A tryptophan set in a loop was the most distinctive residue of this site on a protein tyrosine phosphatase from Mycobacteroides abscessus. Around it lay arginines, aspartates and a second loop bearing a tyrosine and a proline. All structures and binding effects here were model predictions, which experiments might not bear out.

Target sequence: MSAEVNADYEIYSIVFVCQGNICRSPMALAAFRRFAIQYVWSDNVAADSAGTSRWHVGQEMDPRARKELQRRGYIVAPHLARRVSEADRNAMLMIALDVTTADRLRSRGFSPERIHLMSTYDSTPKNSPSIDDPYPGTQADFARVMGLFTDEGVEVVGASLPG

Starting binder sequence: LEELKRELQQANRGFQQAFIVLDDQYDFVDGLDKAAKKTASHLVKKYKKQKKEIDKGYERVDKNRKKVIKEYHAKIAAAAQ

The predicted pose of the binder on its target:
Amino acid sequence: MSAEVNADYEIYSIVFVCQGNICRSPMALAAFRRFAIQYVWSDNVAADSAGTSRWHVGQEMDPRARKELQRRGYIVAPHLARRVSEADRNAMLMIALDVTTADRLRSRGFSPERIHLMSTYDSTPKNSPSIDDPYPGTQADFARVMGLFTDEGVEVVGASLPG
Amino acid sequence: LEELKRELQQANRGFQQAFIVLDDQYDFVDGLDKAAKKTASHLVKKYKKQKKEIDKGYERVDKNRKKVIKEYHAKIAAAAQ
Repeated sequence: MSAEVNADYEIYSIVFVCQGNICRSPMALAAFRRFAIQYVWSDNVAADSAGTSRWHVGQEMDPRARKELQRRGYIVAPHLARRVSEADRNAMLMIALDVTTADRLRSRGFSPERIHLMSTYDSTPKNSPSIDDPYPGTQADFARVMGLFTDEGVEVVGASLPG
Repeated sequence: LEELKRELQQANRGFQQAFIVLDDQYDFVDGLDKAAKKTASHLVKKYKKQKKEIDKGYERVDKNRKKVIKEYHAKIAAAAQ
């Protein structure tokens, strides 16, 4: 390892956002991080997740989300739900997982040009504006949502980062 | 069966909207609380109490959400028989 492994590279920061930051956004983040390991060899990307509501702040990832990540062989990093904050205004990209979340970010004064729906990166675009909250569902719903992130979403987000 | 799943998702969206309302109420009161801390201790107590009442709202919404989810899971399980 050379002494300049991280010298002066610009950090491109991404935040995946849902309402509670216990289900969808942590799963999307995990999917992105796995894919971005391949991309990080060619650029500097920092990724995180957050929520728009204060209710779940300080709570761990939903056990069903953690179980789904484990089943698929993801590294499950420690996670405590957090609410978007002033520090997130410096993020290069905020990926909202549903339309309501995107609207909430705008109403809180986050820059519209940096807010994008996850569905915007879908290879089969249009008419897929939101990823349904799996919270009321079962493990099968978590598996379905996770599949959306691995099949359609986060790989395209990584490839679409500006150079 | 699929109709029940759609109803449950719609109910969950209702609870998500309730959390949004509580978030807005909390943010408004929190802003007033922070401003008041500079000038008057009795206003600080007042706003702290109001924030606690909003937290009770969160607890009620979350409790009812869990109850509704449990009820629908039972209905969905029965319909799948």

The 81-residue minibinder met the target with two helices. Helix 1 ran from the target's P136 and D133 past S53 to R104 and R83, while helix 2 lay against R54, W55, Y135 and P136. Each mutant was made from the best design so far, called the reference, and compared with it. The starting binder was the first reference.

## N12G in helix 1

The binder's N12 hydrogen-bonded to target D133 and rested against P136. With N12G, the binder was expected to bind less tightly, and the mutation was dropped. The mutant could not be placed reliably on the target. Glycine has no side chain to make either contact, and its flexibility may also have loosened the helix.

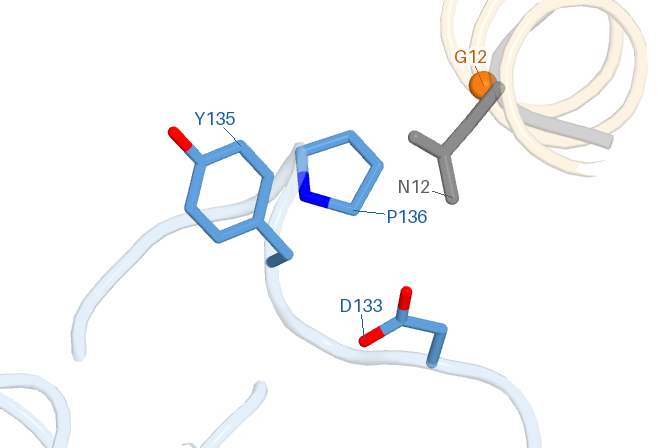
N12G near target D133, Y135 and P136, with the old side chain in gray, the new one in orange and target residues in blue. These views use one predicted model apiece and draw its polar contacts as dashes; the description keeps to bonds found in a majority of the models.

## D62P in helix 2

The binder's D62 lay against target W55 and formed a hydrogen bond with it. Changing it to proline was predicted to hurt binding, so aspartate stayed. The geometry of the resulting complex was uncertain. Proline lacks both a side-chain hydrogen-bond acceptor and the backbone NH that a helix needs, so it probably disturbed contact and scaffold together.

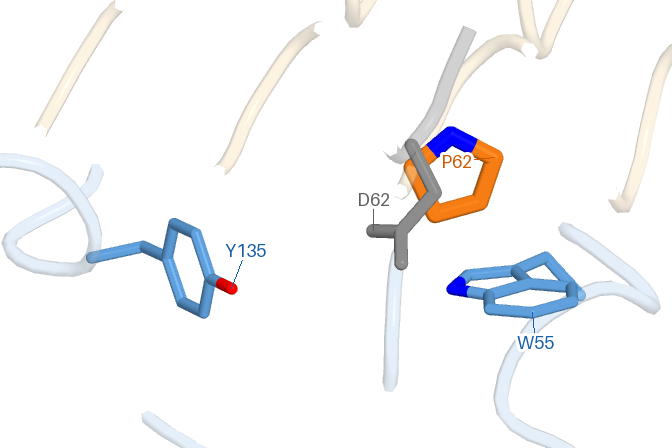
D62P beside target W55 and Y135.

## I69Y in helix 2

The binder's I69 sat against the rings of target Y135 and P136. When tyrosine took its place, predicted binding was comparable, and the reference was unchanged. Y69 leaned on the same residues. This patch apparently accepted either an aliphatic or an aromatic partner, with no reward for extra size.

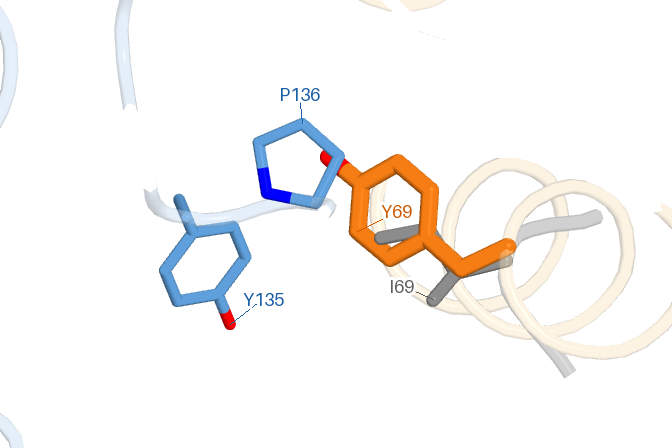
I69Y beside target Y135 and P136.

## R65Q in helix 2

The binder's R65 formed a salt bridge with target D133 and lay along Y135. The R65Q mutant roughly retained the computed affinity of the reference and was not adopted. Its position on the target was poorly defined, so new contacts could not be assigned. Since glutamine is neutral, the result suggested that the salt bridge was dispensable.

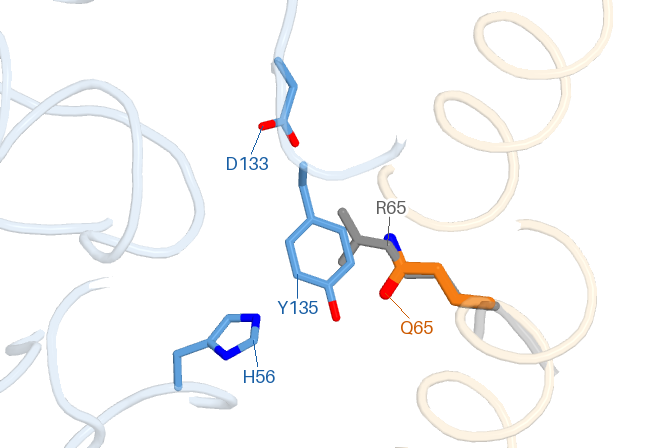
R65Q near target H56, D133 and Y135.

## E59A in helix 2

The binder's E59 was another neighbor of target W55. Once it became alanine, the modelled complex was about as stable as before, and E59 was kept. A59 only grazed the tryptophan. The glutamate's contact probably added little, or alanine's preference for helices offset its loss.

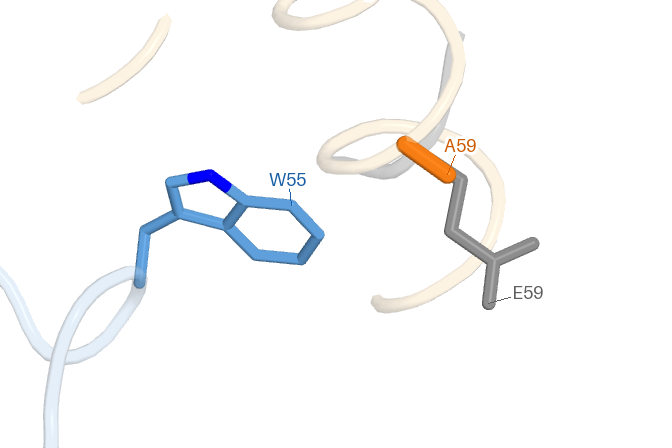
E59A beside target W55.

## D23A in helix 1

The binder's D23 nestled against target S53, hydrogen-bonding to that serine and to the backbone of R54. With D23A, the binder was expected to hold the target less tightly, and the mutant was set aside. No dependable binding arrangement emerged. A methyl group cannot accept hydrogen bonds, so alanine presumably left this loop without its polar partner.

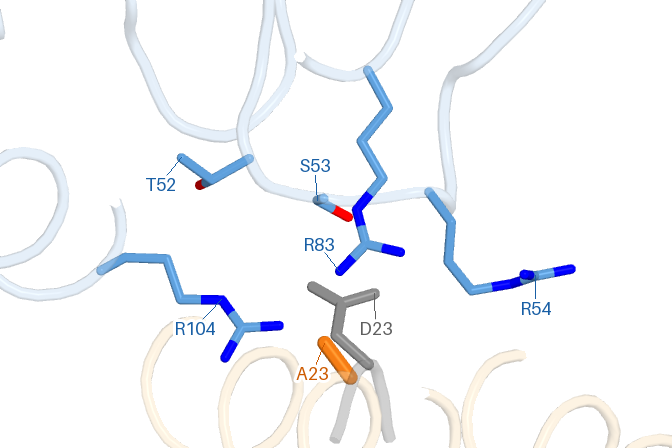
D23A near target T52, S53, R54, R83 and R104.

## Q9E in helix 1

The binder's Q9 made a hydrogen bond to the backbone of target D133. Replacing it with glutamate made little difference to predicted binding, and the reference stood. The mutant's placement was too doubtful to show whether that bond survived. A new negative charge near target D132 and D133 might have been costly, but no clear penalty appeared.

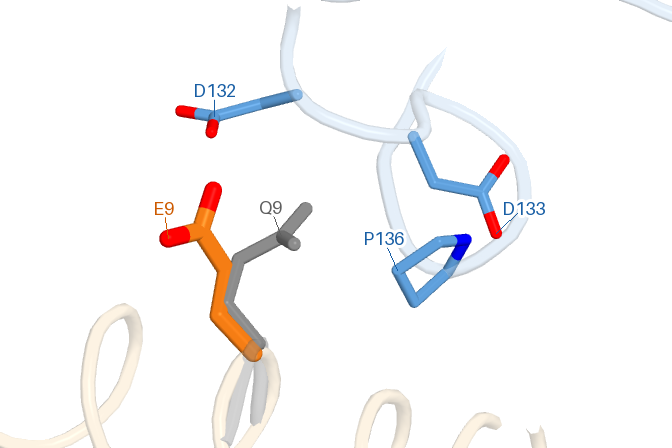
Q9E near target D132, D133 and P136.

## D23H in helix 1

This mutant put histidine in place of the binder aspartate that bonded to target S53 and the R54 backbone. With that substitution, predicted binding was poorer, and D23 remained. The model gave no trustworthy view of the new contacts. Histidine can form hydrogen bonds, but its bulkier, largely neutral ring was probably a poor substitute for a compact carboxylate in an arginine-rich neighborhood.

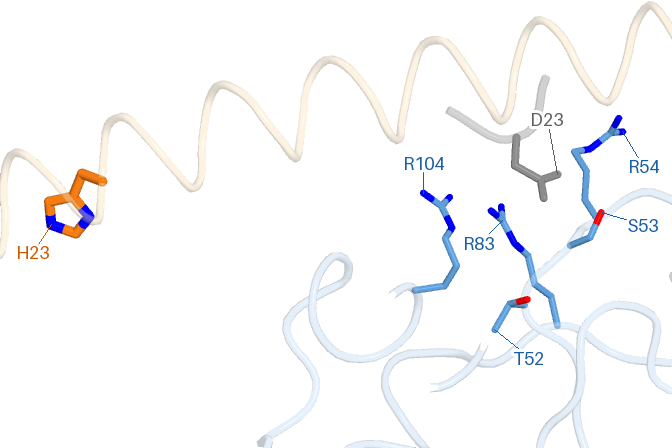
D23H, with the mutant laid onto the earlier design's pose, near target T52, S53, R54, R83 and R104.

## D62E in helix 2

D62E lengthened by one methylene the binder side chain that touched and hydrogen-bonded to target W55. Computed affinity improved, and this mutant became the reference. E62 preserved both interactions with W55 and added a hydrogen bond to target Y135. The extra reach probably let the carboxylate bridge the two loops, something neither aspartate nor proline had offered.

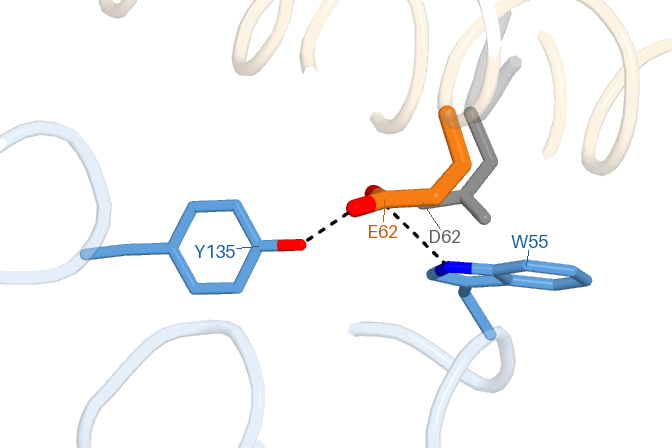
D62E beside target W55 and Y135.

## D23L in helix 1

Leucine was next to replace the binder's D23, the hydrogen-bonding partner of target S53 and the R54 backbone. With this mutation, the complex was predicted to be far less stable, and it was discarded. How the mutant sat on the target was unresolved. Like alanine and histidine, leucine removed the carboxylate, and it may have cost more by also pressing nonpolar bulk against polar groups.

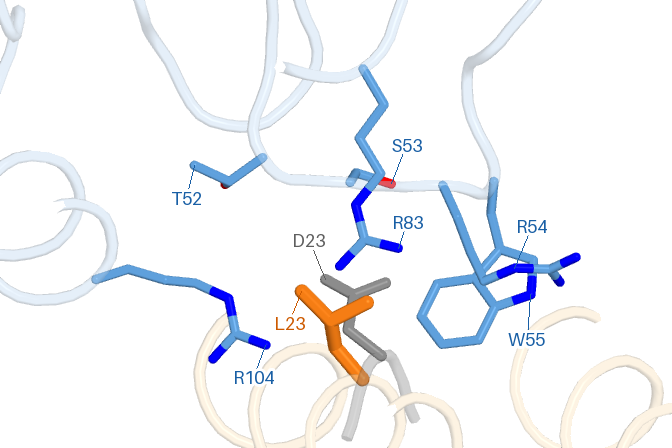
D23L near target T52, S53, R54, W55, R83 and R104.

## Y58I in helix 2

The binder's Y58 lay against both R54 and W55 of the target. With Y58I, the binder was expected to bind much less tightly, so tyrosine was retained. The prediction did not settle on a credible complex. A flat aromatic ring suits both arginine and tryptophan, and the shorter, branched isoleucine probably could not cover the same surface.

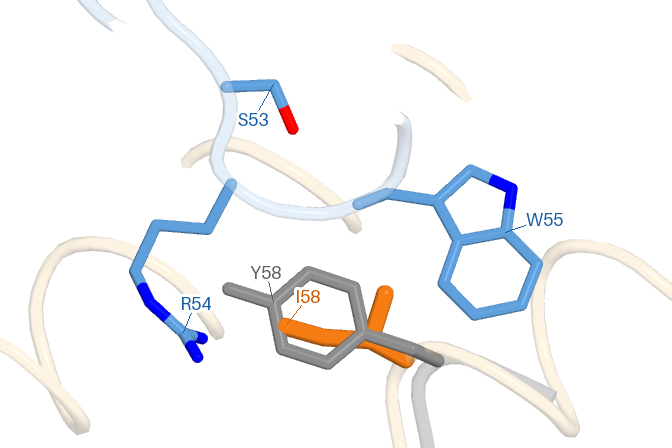
Y58I near target S53, R54 and W55.

## R65T in helix 2

In the reference carrying E62, the binder's R65 still rested on target Y135 but no longer paired with D133. Substituting threonine was predicted to weaken binding, and arginine stayed. The mutant's contacts could not be read with confidence. Glutamine had been tolerated, albeit in the earlier reference, so charge was an unlikely explanation. Threonine may have been too short to reach Y135, and its beta-branching is less suited to a helix.

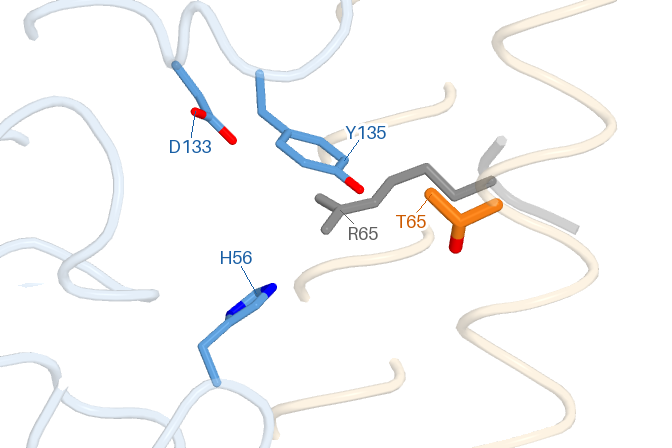
R65T near target H56, D133 and Y135.

## Y26K in helix 1

In the current reference, the binder's Y26 packed against target R54 and also hydrogen-bonded to it. When it was changed to lysine, predicted binding was far poorer, and the mutation was rejected. No reliable bound position was found. Lysine probably failed on two grounds, removing a ring that could lie against the arginine and bringing a like charge close to it.

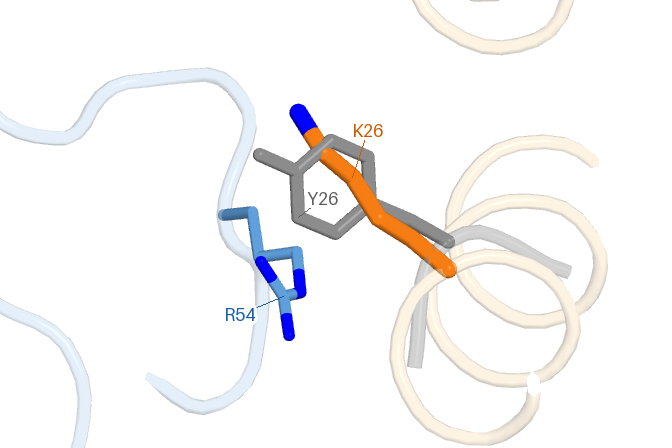
Y26K beside target R54.

## K37R in helix 1

The binder's K37 had no persistent contact with the target. In the K37R mutant, computed affinity rose greatly, and it became the reference, with E62 carried along. R37 made no lasting contact either, so the interface did not explain the gain. An effect on the binder's own fold was possible but unproven.

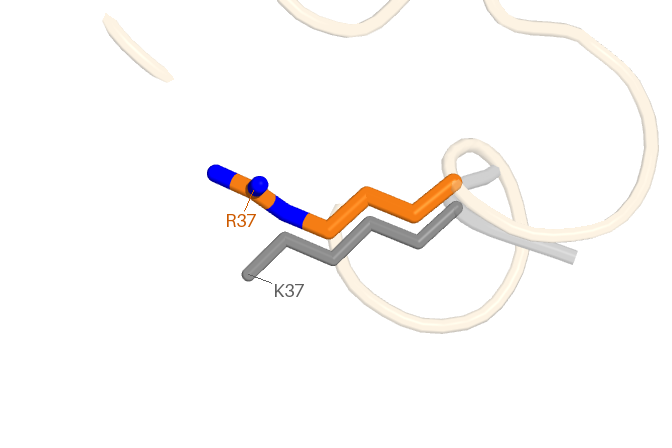
K37R, with no target residue close enough to be drawn.

## R13K in helix 1

The binder's R13 only brushed target D132. With lysine there, the modelled complex was less stable, and R13 was kept. K13 had no consistent contact with the target. Arginine's longer reach may have helped it attract the aspartate, although so faint a contact gave only a tentative explanation.

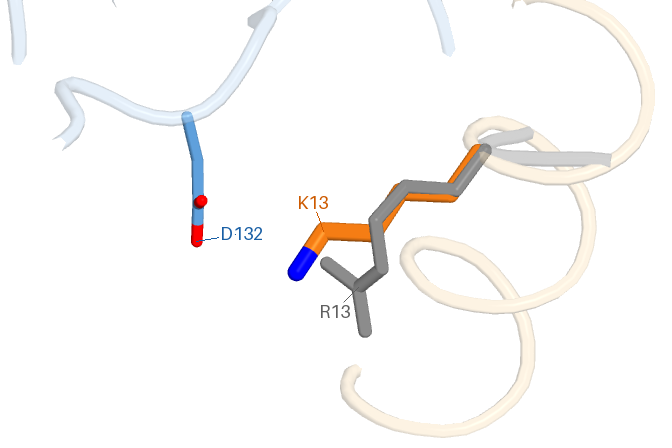
R13K near target D132.

## Y26W in helix 1

In the reference carrying R37 and E62, the binder's Y26 lay against target R54 without the earlier hydrogen bond. With Y26W, the binder was expected to bind more tightly, and this mutant became the reference. W26 also rested on R54. Its broader ring probably offered a better surface for the arginine, perhaps through a cation–π interaction, which would also fit the loss seen with lysine.

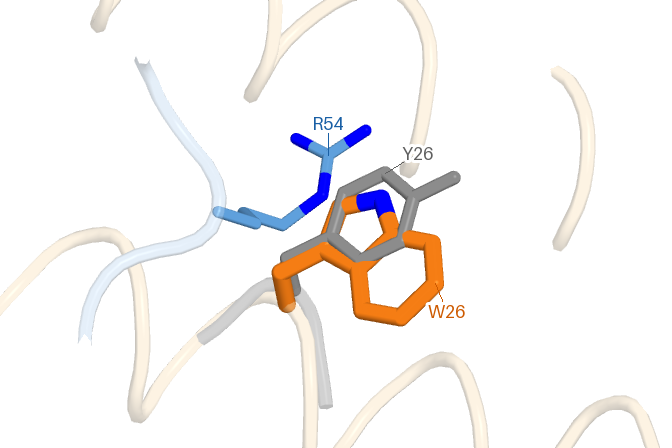
Y26W beside target R54.

## N64D in helix 2

The binder's N64 did not steadily engage the target. Changing it to aspartate left predicted binding essentially unaltered, and the mutation was not carried forward. D64 likewise formed no lasting contact, so the added charge probably had little to act on across the interface.

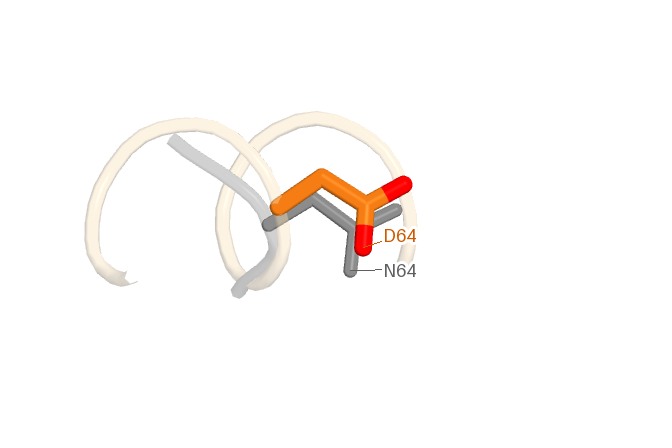
N64D, with no target residue near enough to be shown.

## The resulting design

The best design was Y26W/K37R/D62E. It was predicted to bind far better than the starting binder, and its interface was modelled with confidence.

Final binder sequence: LEELKRELQQANRGFQQAFIVLDDQWDFVDGLDKAARKTASHLVKKYKKQKKEIDKGYERVEKNRKKVIKEYHAKIAAAAQ

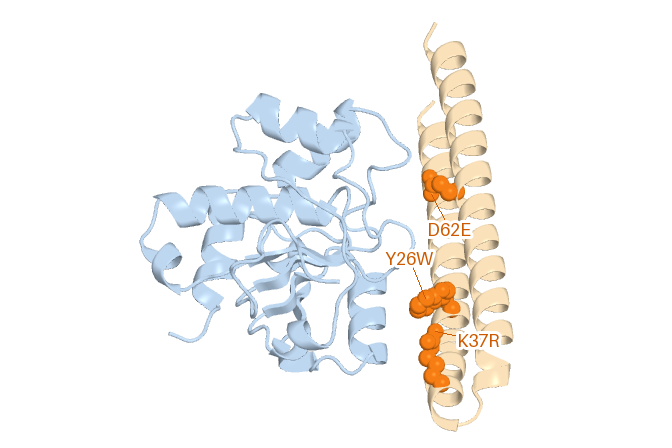
The whole final complex, with the target in pale blue, the binder in pale orange and the side chains that differ from the start as orange spheres.

## What the target wanted

The predictions favored a binder that gripped the target's S53–W55 loop with both polar and aromatic side chains. Binder position 23 called for aspartate, bonded to the serine and the loop backbone, in preference to alanine, histidine or especially leucine. Positions 26 and 58 called for aromatic rings: tryptophan at 26 against target R54, and tyrosine at 58 against R54 and W55. Glutamate at binder position 62 linked target W55 to Y135.

Along the target's D132–P136 loop, the predictions favored the binder's N12 over glycine, R13 over lysine, and a long side chain at 65. Binder positions 9, 59, 64 and 69 tolerated the substitutions tried, while arginine was strongly favored at 37 for reasons the contacts did not reveal. The binder's Q16 bonded to target Q19 and D133, and its D24, D27 and D55 paired with target R104, R83 and R54, respectively, but these were never varied.

The changes to avoid, by these predictions, were glycine or proline at helical contact positions, short beta-branched replacements at binder positions 58 and 65, lysine facing target R54, and loss of the carboxylate at binder position 23.